The target is LYR motif-containing protein 5A from Opisthokonta, or possibly one domain of it. Its binding site is largely helical, with leucines and aromatic side chains set among charged residues, most of them basic. The structures discussed here are models, so every effect on binding is a prediction and not a measurement.

Target sequence: MTNPLRGEVIRLYKNLLYLGREYPKGTAYFRERLKTAFMKNKDVTDPEKIQKLIDRGDFVIKELEALYYLRKYRAMKKRYYEPEH

Starting binder, a three-helix minibinder of 94 residues: NEEWEEAEKKSDKLIDKRLERFGDPGEPDKIGGLSDEELEEAYEEIREKKRELVRLAKEEKEAIKEGDKEEVAELDKEGLEIYKEILEILEALQ

Predicted starting complex, target first:
């Protein structure tokens, strides 16, 4: 079955998979959870429902990006305080 | 700084909560109704606050180089406040 949103679904999956590389408790666990989530929705064929799922996935991306930035922020600032050797 | 460590722990917890609810339509499902518009507004606010954090970090780096300890302390306090505000927004969305 060809879905005009197929390219967007693939983009969404790849972006989330990439973000899983930064998950503190391990990439393998993140990937397994991501695969499970996409398999739960694999039978959705209504273009409007698929678009809604894509929009929600994009919000999840924004959420994770914000949380990962917050984790990195403190580490970045600590380098400013470090004395030279 | 224990306040920073507490904020960082909260951030980690929110990441874990999101992962536990991957693809689960149940618990944070207040995202129904008008939630798409509310989500867009919330993430726009977060993006603005992230820009402020970036600016504050740059100013703090310069203040450290100049040895302006009072400015460094004020900038660190402002950064922590904004950091907490972002966490509050994200927590409310879960």
């Amino acid at each position: 079955m060809t879905n005009p949103l197929r390219g967007e679904v693939i983009r969404l999956y790849k972006n989330l998979l990439y973000l899983g590389r930064e998950y503190p408790k391990g990439t393998a666990y993140f990937r397994e959870r991501l695969k499970t989530a996409f398999m739960k929705n694999k039978d959705v064929t209504d273009p409007e429902k698929i678009q809604k799922l894509i929009d929600r996935g994009d919000f999840v991306i924004k959420e994770l990006e914000a949380l990962y930035y917050l984790r990195k922020y403190r580490a970045m600032k600590k380098r400013y305080y470090e004395p030279e050797h | 700084n224990e306040e920073w460590e507490e904020a960082e722990k909260k951030s980690d917890k929110l990441i874990d909560k999101r992962l536990e609810r991957f693809g689960d339509p149940g618990e944070p499902d207040k995202i129904g109704g008008l939630s798409d518009e509310e989500l867009e507004e919330a993430y726009e606010e977060i993006r603005e606050k992230k820009r402020e954090l970036v600016r504050l970090a740059k100013e703090e780096k310069e203040a450290i180089k100049e040895g302006d300890k009072e400015e460094v302390a004020e900038l660190d306090k402002e950064g922590l406040e904004i950091y907490k505000e972002i966490l509050e927004i994200l927590e409310a969305l879960q």

Each variant is built on the best design so far, called the baseline, and compared with it. Swaps are always in the binder, and the residues they contact belong to the target.

The first variant combines Arg18 to Leu, Ile31 to Ser and Leu90 to Gln. Arg18 packs on the target's Val60 and forms a salt bridge with Glu63, Ile31 rests on Arg56, and Leu90 lies against Glu63, Ala66 and Leu67. Predicted affinity is much lower, and the starting design remains the baseline. No reliable pose emerges, so losing a charge pair and two nonpolar side chains together is only a plausible explanation.

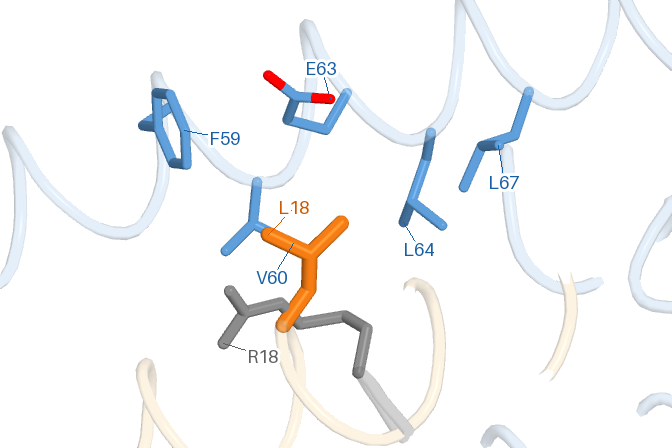
Arg18 to Leu near the target's Val60, Glu63 and Leu64, with the old side chain in gray, the new one in orange and target residues in blue. These views use one predicted model apiece and draw its polar contacts as dashes; the text goes by what most predictions agree on, which may be fewer bonds.

Another variant makes the swaps Trp4 to Leu, Ile15 to Gln and Leu39 to Met. Trp4 covers the target's Tyr73 and Arg74, Ile15 sits among Tyr23, Leu67 and Tyr68, and Leu39 touches Phe59. The variant has lower predicted affinity and is set aside. Its placement is too uncertain to assign new contacts or single out a swap.

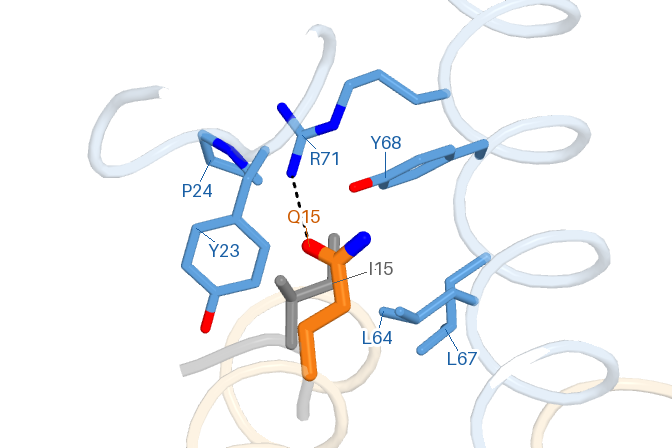
Ile15 to Gln, shown with the target's Tyr23, Leu67 and Tyr68.

Ser11 to Asn alters a first-helix residue that only grazes the target's Leu67, Leu70 and Arg71. Predicted affinity is higher, and this becomes the baseline. Asn11 forms a hydrogen bond to the backbone of Leu67 and packs on Leu70. The longer amide probably spans a gap that serine leaves open.

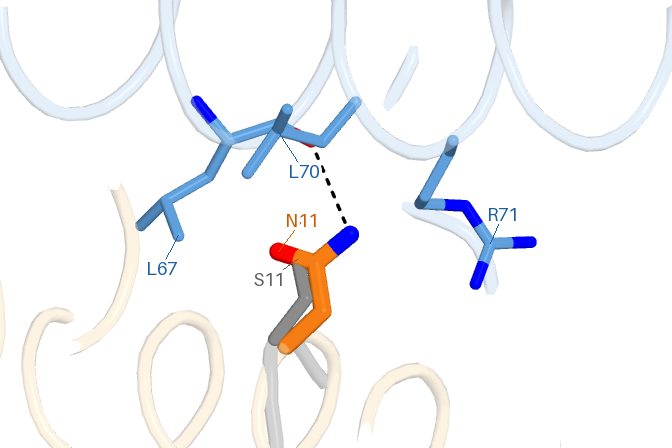
Ser11 to Asn beside the target's Leu67, Leu70 and Arg71.

One turn along, Ile15 to Thr changes the side chain lying against the target's Tyr23, Leu67 and Tyr68. Predicted affinity is essentially unchanged, so the baseline keeps isoleucine. Threonine still packs on Tyr23 and adds a hydrogen bond to Arg71, which may offset the packing it gives up.

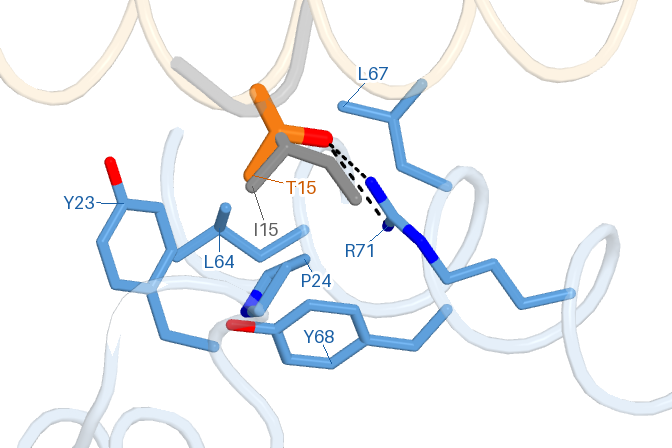
Ile15 to Thr among the target's Tyr23, Leu67, Tyr68 and Arg71.

Leu14 to Ala is next paired with Glu60 to Tyr. Leu14 touches the target's Leu67, while Glu60, in the second helix, makes a salt bridge with Lys77 and a hydrogen bond to Tyr81. The pair gives lower predicted affinity and is dropped. Ala14 still reaches Leu67, and Tyr60 packs on Met76 and Lys77 without either polar bond. Those missing bonds may account for the decline, though the alanine could contribute.

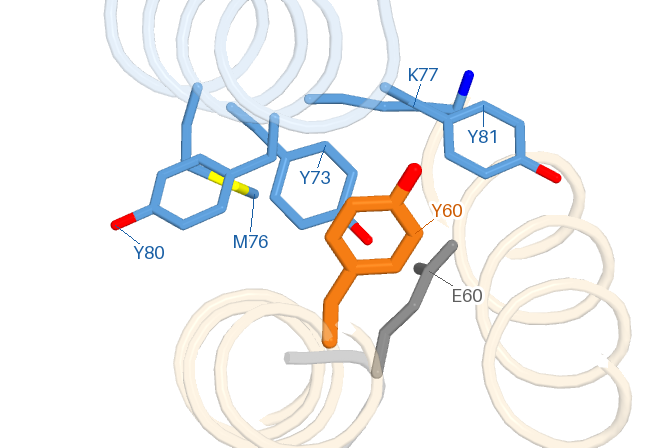
Glu60 to Tyr with the target's Met76, Lys77 and Tyr81.

Leu39 to Tyr, Lys50 to Tyr and Glu60 to Asp all fall in the second helix, where the original residues meet the target's Phe59, Tyr69, and Lys77 with Tyr81, respectively. Predicted affinity is lower, leaving the baseline in place. Both tyrosines keep their predecessors' partners, but Asp60 hardly reaches Lys77 or Tyr81. Aspartate has glutamate's charge on a chain one carbon shorter, which suggests that reach matters, although this swap is not tested alone.

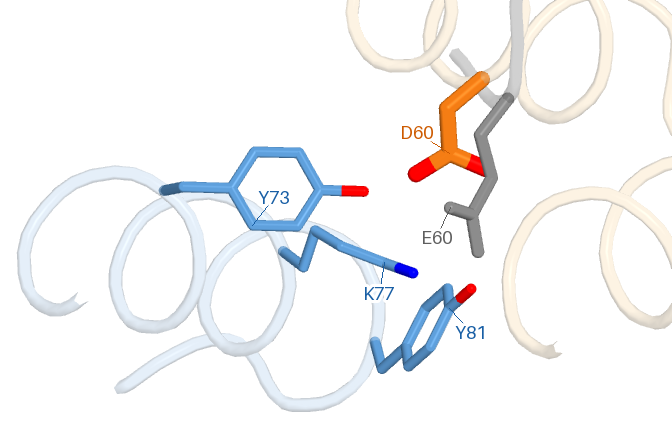
Glu60 to Asp opposite the target's Lys77 and Tyr81.

The next variant carries Pro25 to Leu, Tyr43 to Phe and Lys50 to Gln. Pro25, in a loop, brushes the target's Arg56, Tyr43 lies across Phe59, Lys62 and Glu63, and Lys50 packs on Tyr69. Together the swaps yield higher predicted affinity, and all three enter the baseline. Leu25 now packs on the target's Leu53, while Phe43 and Gln50 retain the old contacts. Added nonpolar contact and one less positive charge near a basic surface could both help, but their shares cannot be separated.

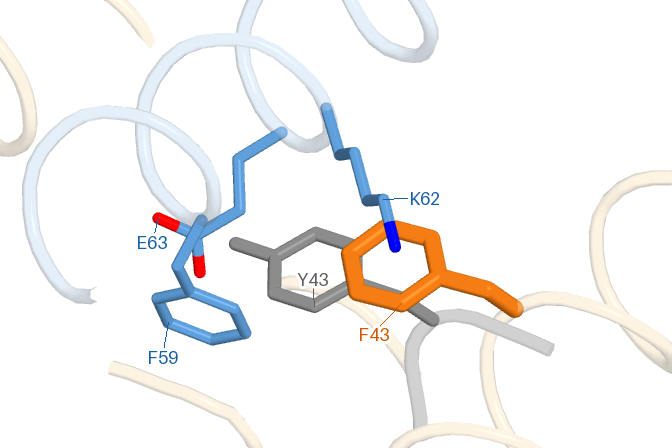
Tyr43 to Phe against the target's Phe59, Lys62 and Glu63.

Trp4 to Gln replaces the ring that rests on the target's Arg74. Predicted affinity comes out lower, and tryptophan stays. Gln4 still touches Arg74, but the binder's nearby Glu8 loses its salt bridge to Lys78. A broad ring probably covers the arginine better than a smaller side chain, which would also fit the earlier variant containing Leu4.

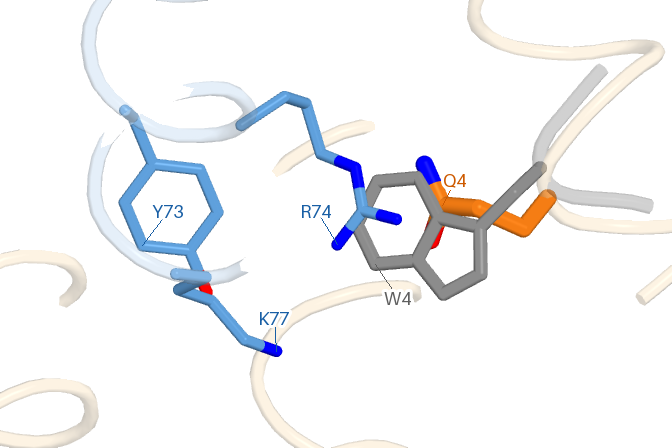
Trp4 to Gln near the target's Tyr73, Arg74 and Lys77.

The binder's Leu53 packs on the target's Tyr73, and the following swap is Leu53 to Tyr. Predicted affinity is far lower, so it is not kept. The new ring touches both Leu70 and Tyr73, while the binder's Tyr83 loses its contact with Tyr73. The extra bulk appears to disturb the fit where the second and third helices meet the target.

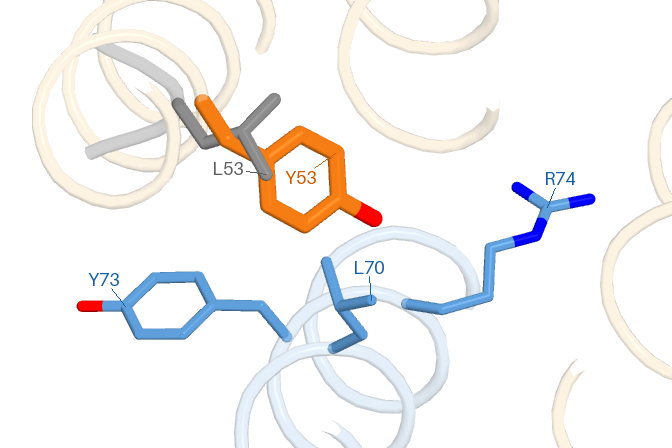
Leu53 to Tyr beside the target's Leu70, Tyr73 and Arg74.

Glu8 to Pro, Asp12 to Val and Leu93 to Asp are made together. Glu8 forms salt bridges with the target's Arg74 and Lys78, Asp12 pairs with Arg71, and Leu93 packs on Phe59. The variant is discarded, with much lower predicted affinity. The binder shifts, bringing Pro8 onto Leu70 and Val12 onto Pro24, Lys25 and Leu67, while Asp93 finds no stable partner. Lost charge pairs, a proline within a helix and a carboxylate in place of a nonpolar contact are all possible causes.

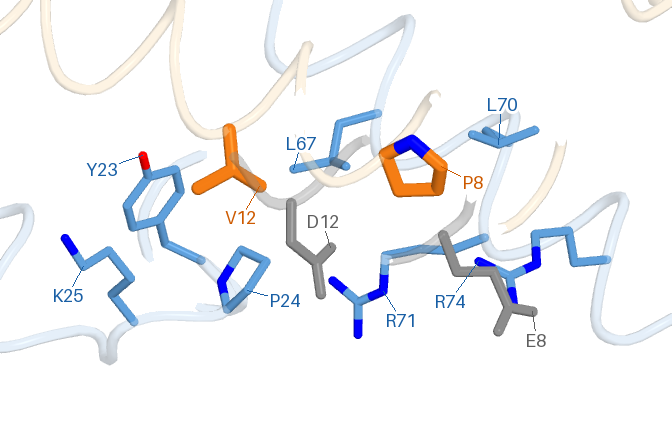
Asp12 to Val and Glu8 to Pro, with the target's Lys25, Leu67, Leu70, Arg71 and Arg74.

Glu60 to Ile changes only the residue bonded to the target's Lys77 and Tyr81. Predicted affinity is again far lower, and the baseline stands. Isoleucine packs on Lys77 but can form neither the salt bridge nor the hydrogen bond, so nonpolar contact seems a poor substitute here.

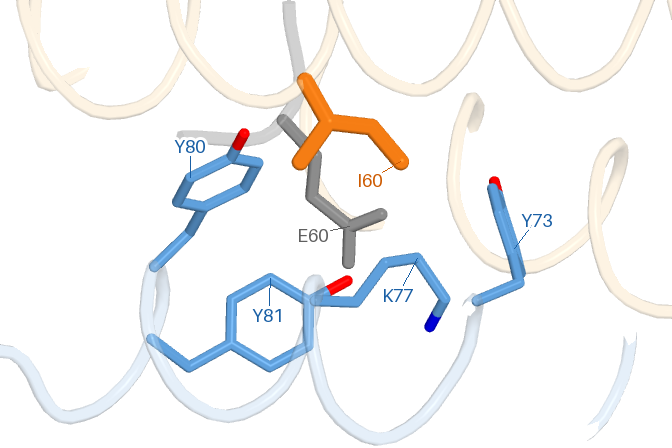
Glu60 to Ile near the target's Lys77, Tyr80 and Tyr81.

Glu60 to Gln puts a neutral side chain of similar shape at the same position, facing the target's Lys77 and Tyr81. Predicted affinity is lower, though by less than with isoleucine, and glutamate is retained. Gln60 preserves the hydrogen bond to Tyr81 but not the salt bridge. Taken with the tyrosine and aspartate variants, this suggests that both bonds count and that making them takes glutamate's charge and length.

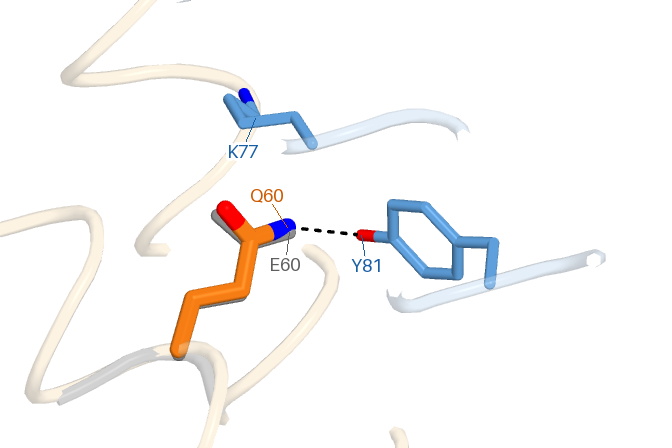
Glu60 to Gln with the target's Lys77 and Tyr81.

A further variant joins Leu19 to Trp, Asp24 to Tyr and Ile31 to Lys. The binder's Leu19 packs on the target's Tyr23, Phe30 and Arg33, Asp24 has a backbone hydrogen bond with Arg56, and Ile31 touches Phe59. With lower predicted affinity, the combination is not adopted. Trp19 reaches widely, including to the target's Leu16, Gly20 and Leu64, and hydrogen bonds to Tyr68, but Tyr24 and Lys31 make no lasting contact. Their losses may outweigh its gains, or the large ring may itself fit poorly.

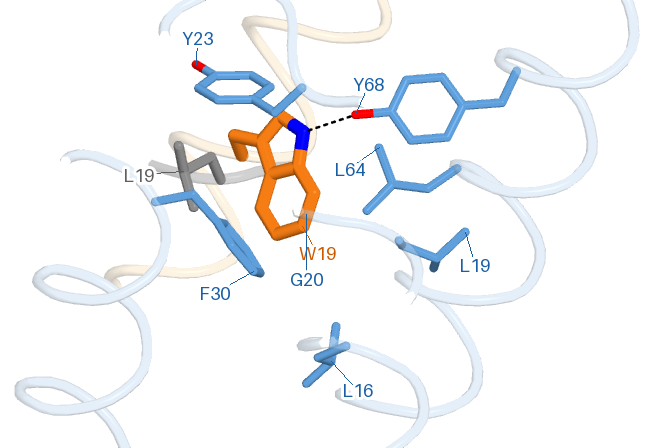
Leu19 to Trp among the target's Leu16, Tyr23, Phe30, Leu64 and Tyr68.

Gly23 to Met, Phe43 to Trp and Leu53 to Met come next. Gly23 skims the target's Ala37 and Asn41, Phe43 covers Phe59, Lys62 and Glu63, and Leu53 meets Tyr73. Predicted affinity is lower, and none is carried forward. Met23 packs on Arg33 and Leu34, Trp43 trades Phe59 for Ala66, and Met53 adds Leu70 as tyrosine did. Larger or longer side chains may be unsettling an already close fit.

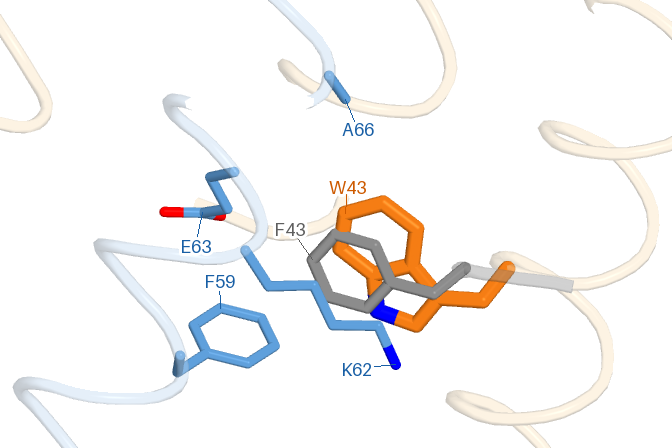
Phe43 to Trp with the target's Phe59, Lys62, Glu63 and Ala66.

Phe22 to Leu accompanies Leu39 to Lys. Phe22 contacts the target's Leu16, Leu34, Ala37 and Val60, and Leu39 lies on Phe59. Predicted affinity is higher, making this the new baseline. Leu22 keeps only Leu16 and Val60, and Lys39 still packs on Phe59, presumably through its carbon chain. Elsewhere, the binder's Glu40 gains a salt bridge with Lys62, and Leu25 a backbone hydrogen bond with Arg56. The smaller leucine may let the binder settle better, but neither swap can be credited alone.

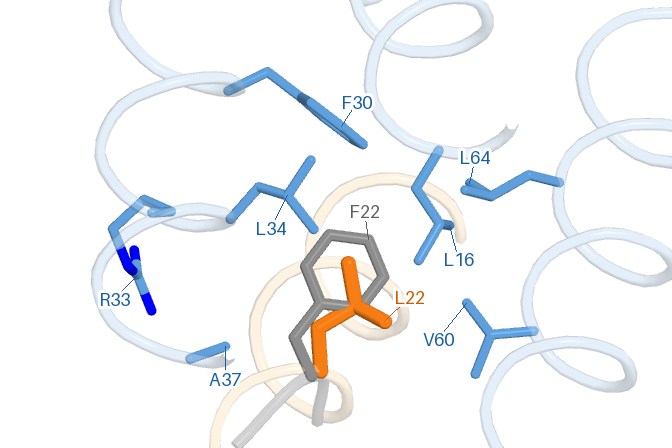
Phe22 to Leu near the target's Leu16, Leu34, Ala37 and Val60.

Leu25 to Lys changes a loop residue that now packs on the target's Arg56 and Gly57, besides making that backbone bond. This variant's predicted affinity is lower, so leucine remains. The lysine loses these contacts and lies only loosely near Lys40 and Asn41. Repulsion from the basic patch is a likely reason, and proline, present earlier, also made little contact here.

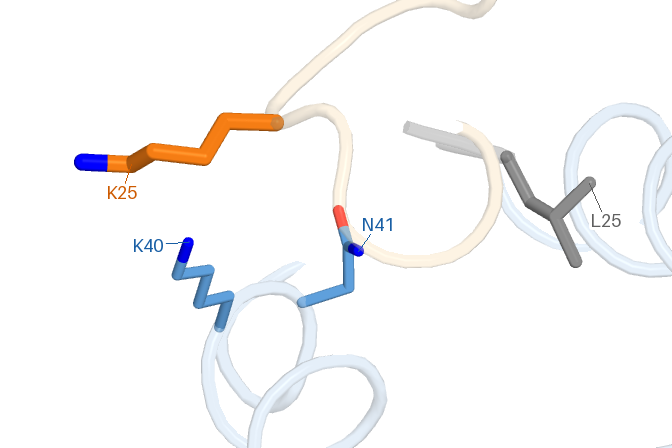
Leu25 to Lys near the target's Lys40 and Asn41, with the old binder laid onto the new pose.

Arg21 to Asn replaces a side chain that forms a salt bridge with the target's Glu63. Predicted affinity holds about level, and the baseline is unchanged. Asn21 makes no consistent contact, so the bridge seems dispensable, perhaps because the binder's Arg18 also pairs with Glu63.

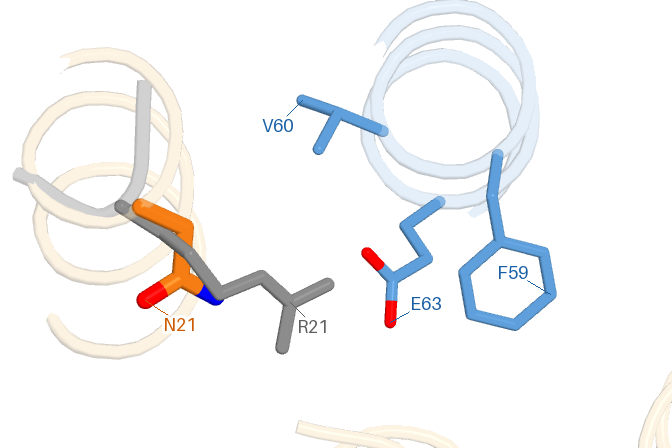
Arg21 to Asn with the target's Phe59, Val60 and Glu63.

The best design overall carries Ser11 to Asn, Phe22 to Leu, Pro25 to Leu, Leu39 to Lys, Tyr43 to Phe and Lys50 to Gln. Its predicted affinity is much higher than that of the starting binder, and its interface is modeled with confidence.

Final sequence: NEEWEEAEKKNDKLIDKRLERLGDLGEPDKIGGLSDEEKEEAFEEIREKQRELVRLAKEEKEAIKEGDKEEVAELDKEGLEIYKEILEILEALQ

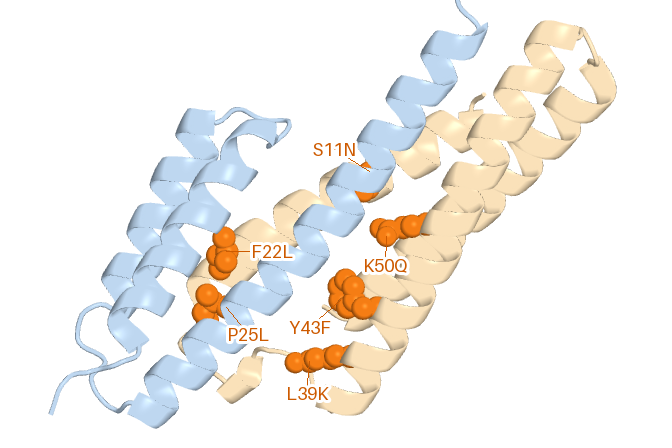
The final complex, with the target in pale blue, the binder in pale orange and side chains that differ from the start as orange spheres.

Against this target, the predictions favor nonpolar packing along the helices, bordered by well-placed polar bonds. The clearest evidence, from single swaps, supports glutamate at binder position 60 for the target's Lys77 and Tyr81, asparagine at 11 for the Leu67 backbone, tryptophan at 4 over Arg74, and leucines at 53 and 25 against Tyr73 and Arg56. Combined swaps lend weaker support to the binder's acidic Glu8 and Asp12 facing Arg74 and Arg71, Arg18 facing Glu63, and Leu22, Phe43 and Leu90 on the central surface. Positions 15 and 21 tolerate threonine and asparagine, respectively. The models disfavor removing the charge or reach of the binder's Glu60, shrinking Trp4, placing a bulky ring at 53 or putting a positive charge at 25, and a side chain that touches more of the target does not necessarily raise predicted affinity.